# Mutating a minibinder against an EthD family reductase

The target was an EthD family reductase.

Target sequence: MIRRVSFIRRKDGITRDEFEAIWTGEHAAIVRQVPGIRGIRFSMIDHLAPADIGWDGVGETWFDTIADADRAFATEPFASRLAVNRPQFIGHAHSCYIVERDPVPPSALANLEEKK

Starting binder: GVRFLLDVLSGDDRDDFRAFRRLIRRYFRRNPDADDLSYDELYRLFKRVNPGVSSADFLDFLSRLVGAYARRLRMDPEDVPWADFVRFLAA

Predicted complex (target, then binder):
């Protein structure tokens, strides 16, 4: 399973709250419908650190393969819906596929949640 | 022309599209220094043509036009410059 990661900066003229509302609302509603998608995580970058890193959010989508992800985002009507939707809230973005290296697998972290 | 855009629209949507184009053209005549129209500005103009249109229906309508435009230009929809598309609607 692979993860497509997007770093996103909001467009000029909107607040971080407005950005988050569109991103987790209408945008997420389109993305969850793309074929082959296994998971979605949208994370707002916390600006409590001493410096703005130039990004507002990190989006992650899971697919079985890179080819599946590329095909999913190229499939109509989703490709055209996203092309209309993204300019409403995104100023610029950078996307990549990541190769995971797991010194501590995520399954080990799930045991901590089960102890709640 | 924009005739190939009519091929992706149903009959009622074609009449709405023609009226919508007239409003976009008038906007650029009245605002000659404008670069484009935002999604929200286009939606406001389209509501003058079809007052009952939902946001979801307008997104679908506009998505069909973007898709047809991208196909004509042999590009992925995500690569379509918004200003070029909006100005093309007024062409």
């Amino acid at each position: 399973m692979i993860r497509r990661v997007s770093f996103i900066r909001r467009k000029d003229g909107i607040t971080r709250d407005e950005f988050e509302a569109i991103w987790t609302g209408e945008h997420a509603a389109i993305v969850r419908q793309v074929p082959g998608i296994r998971g979605i995580r949208f994370s707002m970058i916390d600006h409590l650190a001493p410096a703005d890193i130039g990004w507002d959010g990190v989006g992650e989508t899971w697919f079985d393969t890179i080819a599946d992800a590329d095909r999913a985002f190229a499939t109509e009507p989703f490709a055209s819906r996203l092309a209309v939707n993204r300019p409403q809230f995104i100023g610029h973005a950078h996307s990549c596929y990541i190769v995971e290296r797991d010194p501590v697998p995520p399954s080990a972290l799930a045991n901590l949640e089960e102890k709640k | 022309g924009v005739r190939f855009l009519l091929d992706v629209l149903s009959g009622d949507d074609r009449d709405d599209f023609r009226a919508f184009r007239r409003l976009i053209r008038r906007y650029f005549r009245r605002n000659p220094d404008a670069d484009d129209l935002s999604y929200d500005e286009l939606y406001r103009l389209f509501k003058r043509v079809n007052p009952g249109v939902s946001s979801a229906d307008f997104l679908d309508f506009l998505s069909r036009l973007v898709g047809a435009y991208a196909r004509r230009l042999r590009m992925d929809p995500e690569d379509v410059p918004w200003a070029d598309f909006v100005r093309f609607l007024a062409a």

Nothing here was measured: the structures were modelled, and each effect on binding was judged by computation from the predicted interface.

1. The first candidate, Y39S, was predicted to bind far more weakly than its parent, the best design so far (here the starting binder). In binder helix 3, Y39 had rested against target V84 and Q88; with serine, the binder could not be placed reliably. The ring probably supplied a packing surface that serine was too small to replace, and tyrosine was kept.

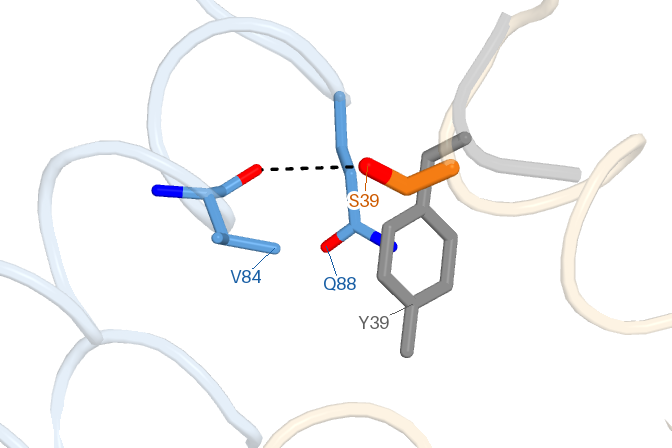
Y39S beside target V84 and Q88, with the old side chain in gray, the new one in orange and target residues in blue. Here and below, any dashes link polar atoms that lie close in one sampled model; the text counts only contacts that most of the models share.

2. L59P, in helix 4, ranked level with the parent and was not adopted. Leucine had lain against target E26 and V84, which proline only grazed, while binder W82 gained a contact with target P87. Proline usually strains a helix, so its small effect suggested that leucine had contributed little, or that the new contact compensated.

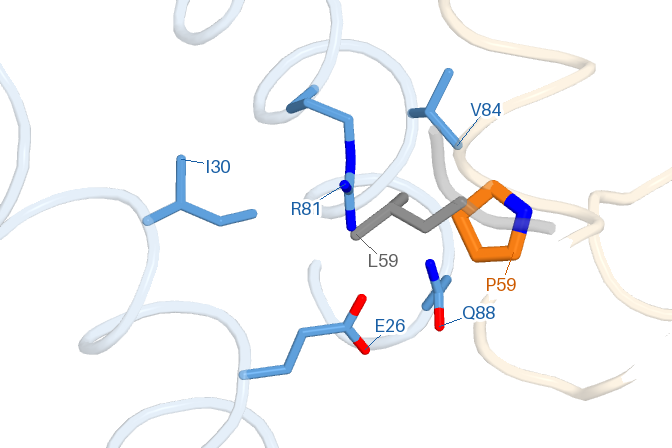
L59P with target E26, I30, R81, V84 and Q88.

3. The binder loop mutation V80I was computed to be favorable, and this candidate became the parent. Neither valine nor the slightly larger isoleucine touched the target consistently. Binder W82 again met target P87, but that had brought no net gain in candidate 2, so the contacts left the improvement unexplained.

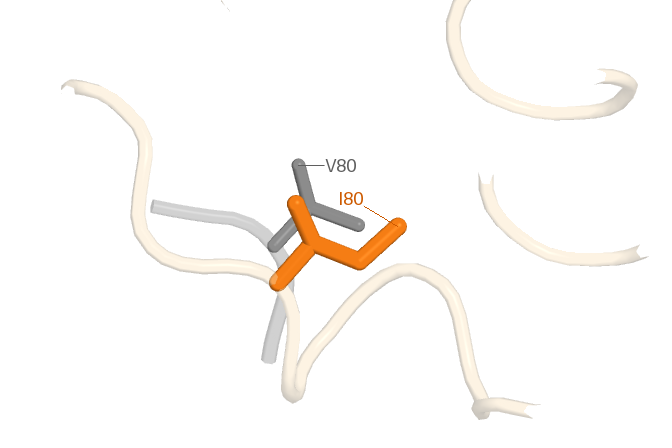
V80I in a binder loop, with no target residue near enough to draw.

4. With S38Y, in the loop before helix 3, the design was expected to be a weaker binder and was set aside. Serine had only brushed target K11, whereas tyrosine lay against target K11, P87 and Q88. Binder L59, however, lost its contact with target E26, so accommodating the ring may have shifted the binder at a cost elsewhere.

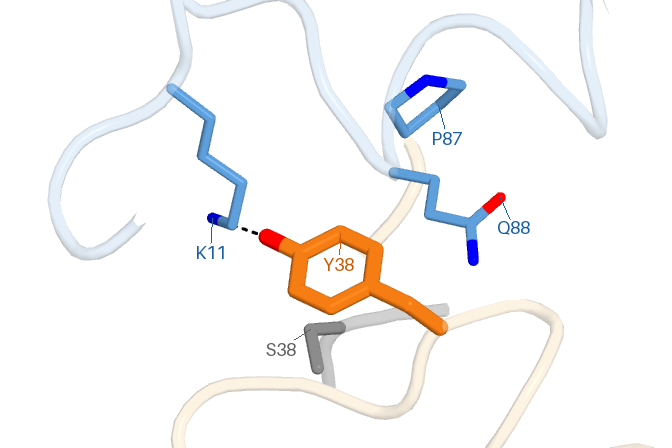
S38Y with target K11, P87 and Q88.

5. S63K ranked far worse than the parent and was discarded. From helix 4, serine had fitted against S80 and R81 on a target helix, but the lysine variant had no dependable binding position. A long side chain probably lacked room there, and a positive charge beside target R81 may have added to the cost.

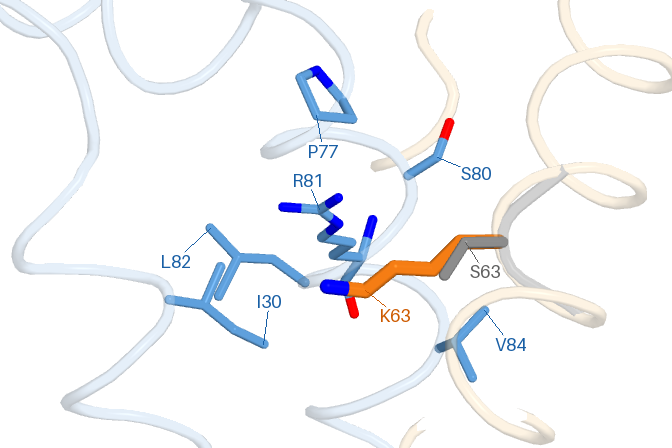
S63K laid onto the parent's pose, among target residues including S80, R81 and V84.

6. At the same position, S63M was computed to be strongly unfavorable, so serine stayed. Its fit against target S80 and R81 again gave way to an uncertain complex. Because methionine is uncharged, the two results together pointed to size, more than charge, as the likely problem.

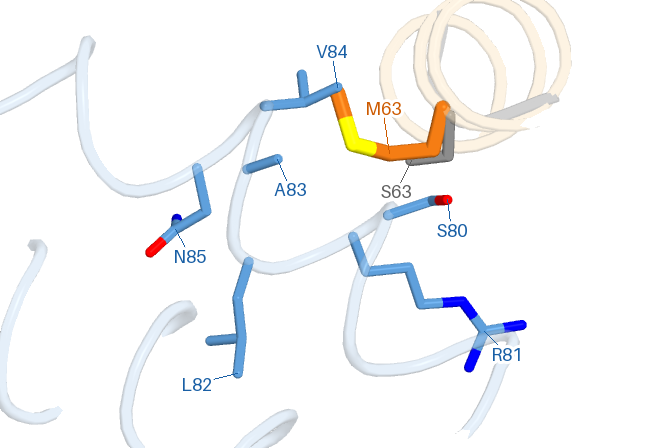
S63M laid onto the parent's pose, beside target S80 through N85.

7. The candidate carrying P77R was predicted to bind more weakly and was dropped. The binder's loop proline had sat against target A79 and S80. Arginine kept A79, reached target A83 and formed a salt bridge with target E76; elsewhere, binder E78 paired with target R4 and binder L59 lost target E26. The new charge pairs apparently did not make up for the compact shape of proline.

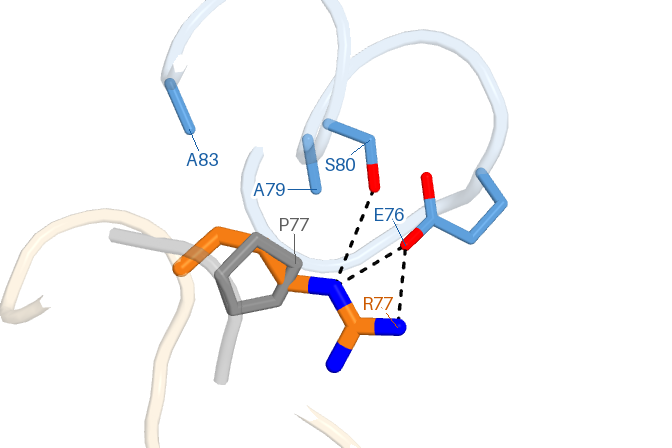
Binder P77R with target E76, A79, S80 and A83.

8. L59F was predicted to bind more tightly and was carried forward alongside V80I. Where leucine had originally touched target E26 and V84, phenylalanine lay among target I30, R81, V84 and N85. Its broad ring probably filled this patch more completely, covering both hydrophobic side chains and the nonpolar stem of the arginine.

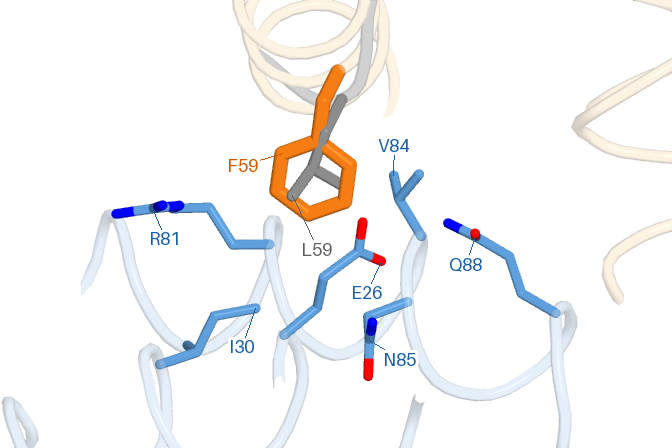
L59F with target E26, I30, R81, V84, N85 and Q88.

9. The double mutation F59L/P77E ranked far worse, and the parent stood. The model no longer gave a trustworthy complex in which to follow the contacts of binder F59 around target V84, or of binder P77 with target A79 and S80. Restoring leucine presumably gave up the previous gain. Yet only P77E separated this sequence from candidate 3, which suggested that glutamate was itself a poor substitute for proline.

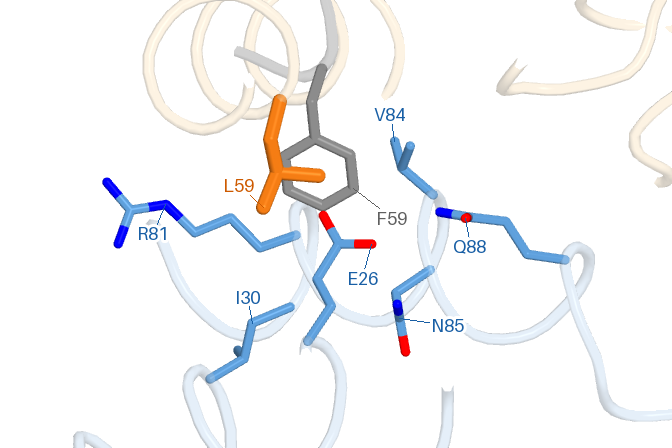
F59L, from the F59L/P77E pair, with target residues including I30, R81, V84 and N85.

10. G67R, in helix 4, was expected to give a much weaker binder and was not kept. Glycine had made only glancing contact with target S80 in the parent, and with arginine the binder's placement became uncertain. A long, positively charged side chain may have been ill suited to this close approach.

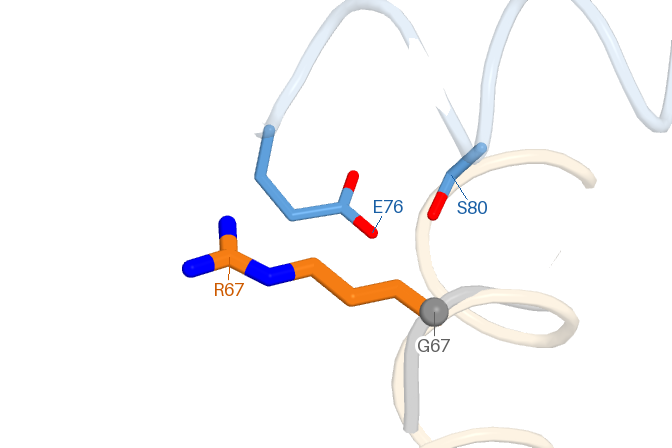
G67R with target E76 and S80.

11. Together, D60N/P77L were computed to be highly unfavorable, and neither was retained. In the parent, D60 of helix 4 had lightly touched target R81, and binder P77 had lain against target A79 and S80. The variant could not be positioned with confidence. Removing a negative charge near the arginine, enlarging the loop residue, or both could have been responsible.

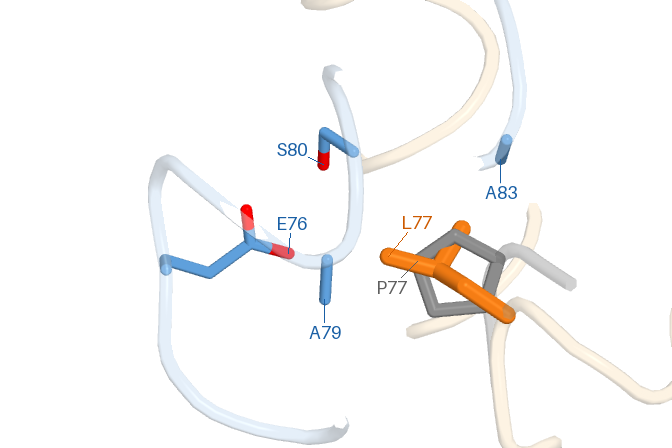
P77L, from the D60N/P77L pair, with target E76, A79, S80 and A83.

12. Y43A, in helix 3, left the ranking essentially unchanged, and the parent was retained. Neither residue had a lasting contact with the target, although binder W82 lost one with target V84. Unlike Y39 a turn away, this tyrosine appeared to be dispensable for predicted binding.

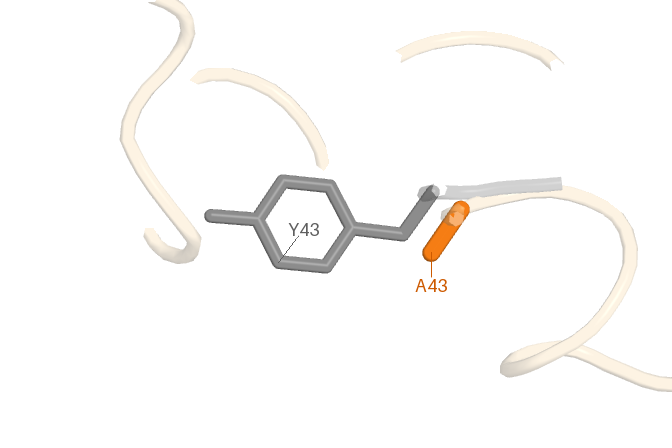
Y43A in binder helix 3, with no target residue in drawing range.

13. D15R, in helix 2, was computed to be about neutral and was not carried forward. Neither aspartate nor arginine engaged the target steadily, which was probably why reversing the charge mattered so little. Binder W82 again parted from target V84 without evident cost.

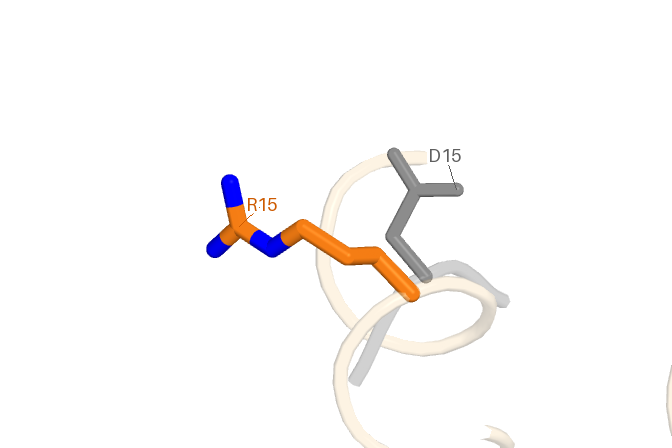
D15R in binder helix 2, with no target residue close enough to show.

14. The candidate G67F/P77A was predicted to bind about as tightly as the parent, which stayed in place. Binder F67 leaned on target E76 and made a backbone hydrogen bond to target S80, while A77 preserved proline's contacts with target A79 and S80. Binder V66 also reached target S80, but binder E78 lost its salt bridge to target R86. Position 67 could therefore hold a large residue, at least with a small one at 77, though the two mutations may have offset each other.

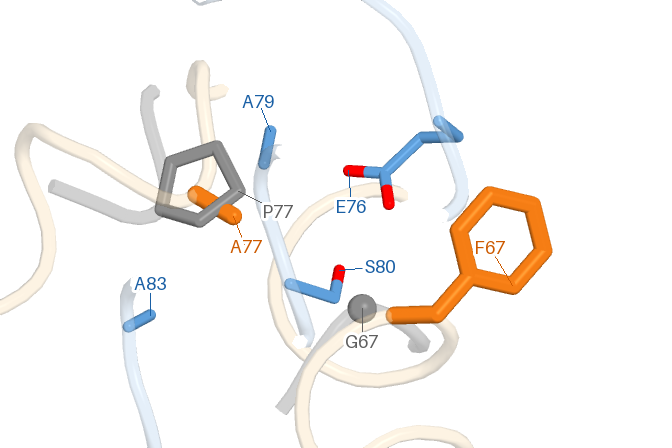
G67F/P77A with target E76, A79, S80 and A83.

15. With S55R/D76N, the design was expected to be a stronger binder, and it became the parent. Neither original residue had held a contact with the target. From helix 4, the longer R55 reached target Q88 and formed a hydrogen bond, while N76 in the loop skimmed target A74; binder W82 lost its contact with target V84. The hydrogen bond was a plausible source of the gain, but the mutations were not tried separately.

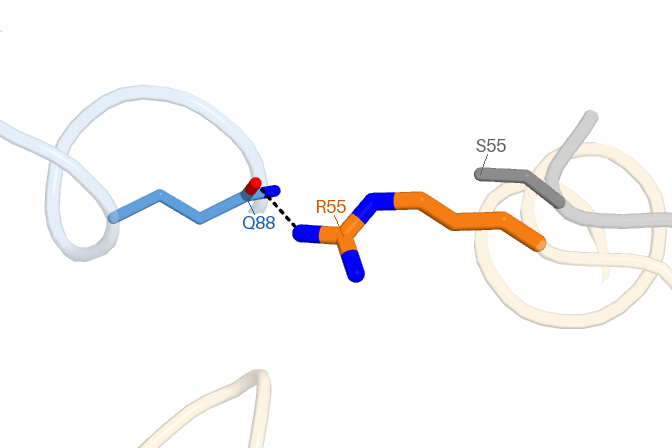
S55R, from the S55R/D76N pair, with target Q88.

16. The loop mutation E78A ranked about the same as the parent, and glutamate was kept. It had formed salt bridges with target R4 and R86 and lain against the latter, whereas alanine only grazed target A83 and R86. Binder V66 gained a contact with target S80. The salt bridges seemed to add little overall, perhaps because charged groups must shed water in order to pair.

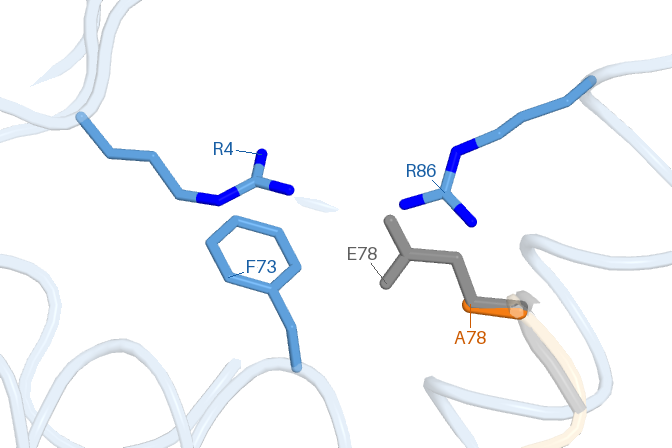
E78A with target R4, F73 and R86.

17. P77W was predicted to bind far more weakly and was rejected. In place of proline's fit against target A79 and S80, tryptophan hydrogen-bonded to the backbone of target F73 and spread across target F73, A79, L82, A83 and R86. Binder E78 lost its salt bridge to target R86, but candidate 16 made that an unlikely sole cause. More plausibly, the bulky ring disturbed the seating of the loop despite its extra contacts.

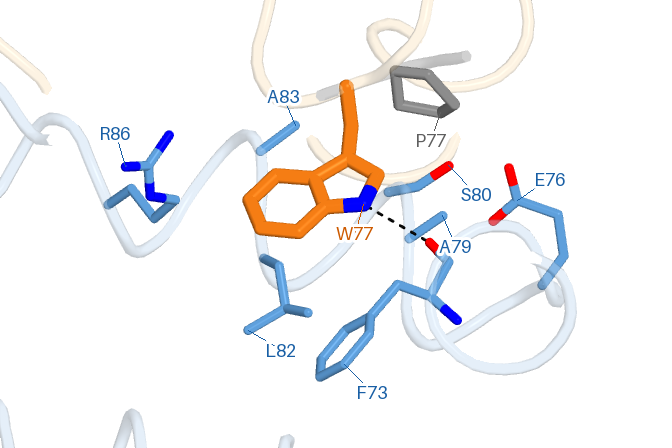
Binder P77W with target residues including F73, A79, L82, A83 and R86.

The best design was candidate 15, which carried S55R/L59F/D76N/V80I. It ranked far better than the starting binder, and its interface was predicted with confidence.

Final binder: GVRFLLDVLSGDDRDDFRAFRRLIRRYFRRNPDADDLSYDELYRLFKRVNPGVSRADFFDFLSRLVGAYARRLRMNPEDIPWADFVRFLAA

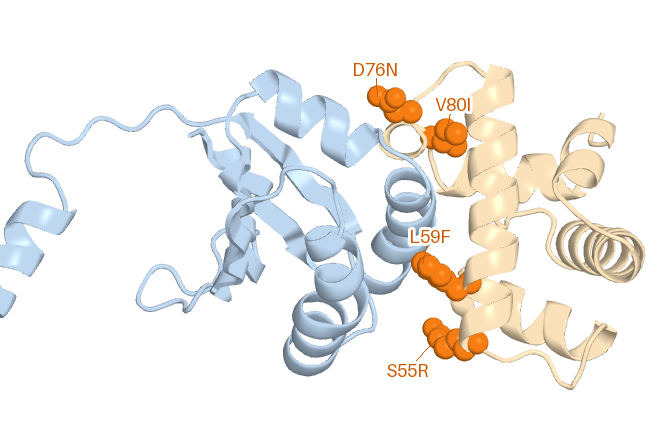
The final complex, with the target in pale blue, the binder in pale orange and the side chains that differ from the start as orange spheres.

Against this target, the predictions favored a binder that covered the helical surface from target A79 to Q88, centered on V84. Binder Y39, F59, L62 and V66 gathered around that valine. Aromatic rings were preferred at 39 and 59, with F59 also reaching target I30, and binder W82 lay against target P87. Arginine at binder position 55, hydrogen-bonded to target Q88, was favored together with asparagine at 76. Isoleucine was favored at binder position 80 for reasons the contacts did not reveal.

Near target A79, S80 and R81, the predictions favored compact binder residues: serine at 63 and proline at 77, with alanine at 77 tolerated alongside G67F. They argued against shrinking binder Y39 to serine, and against tyrosine at 38, long side chains at 63, arginine at 67, and large or charged residues at 77. The salt bridges of binder E78 appeared optional, and added contacts alone were no assurance of tighter predicted binding.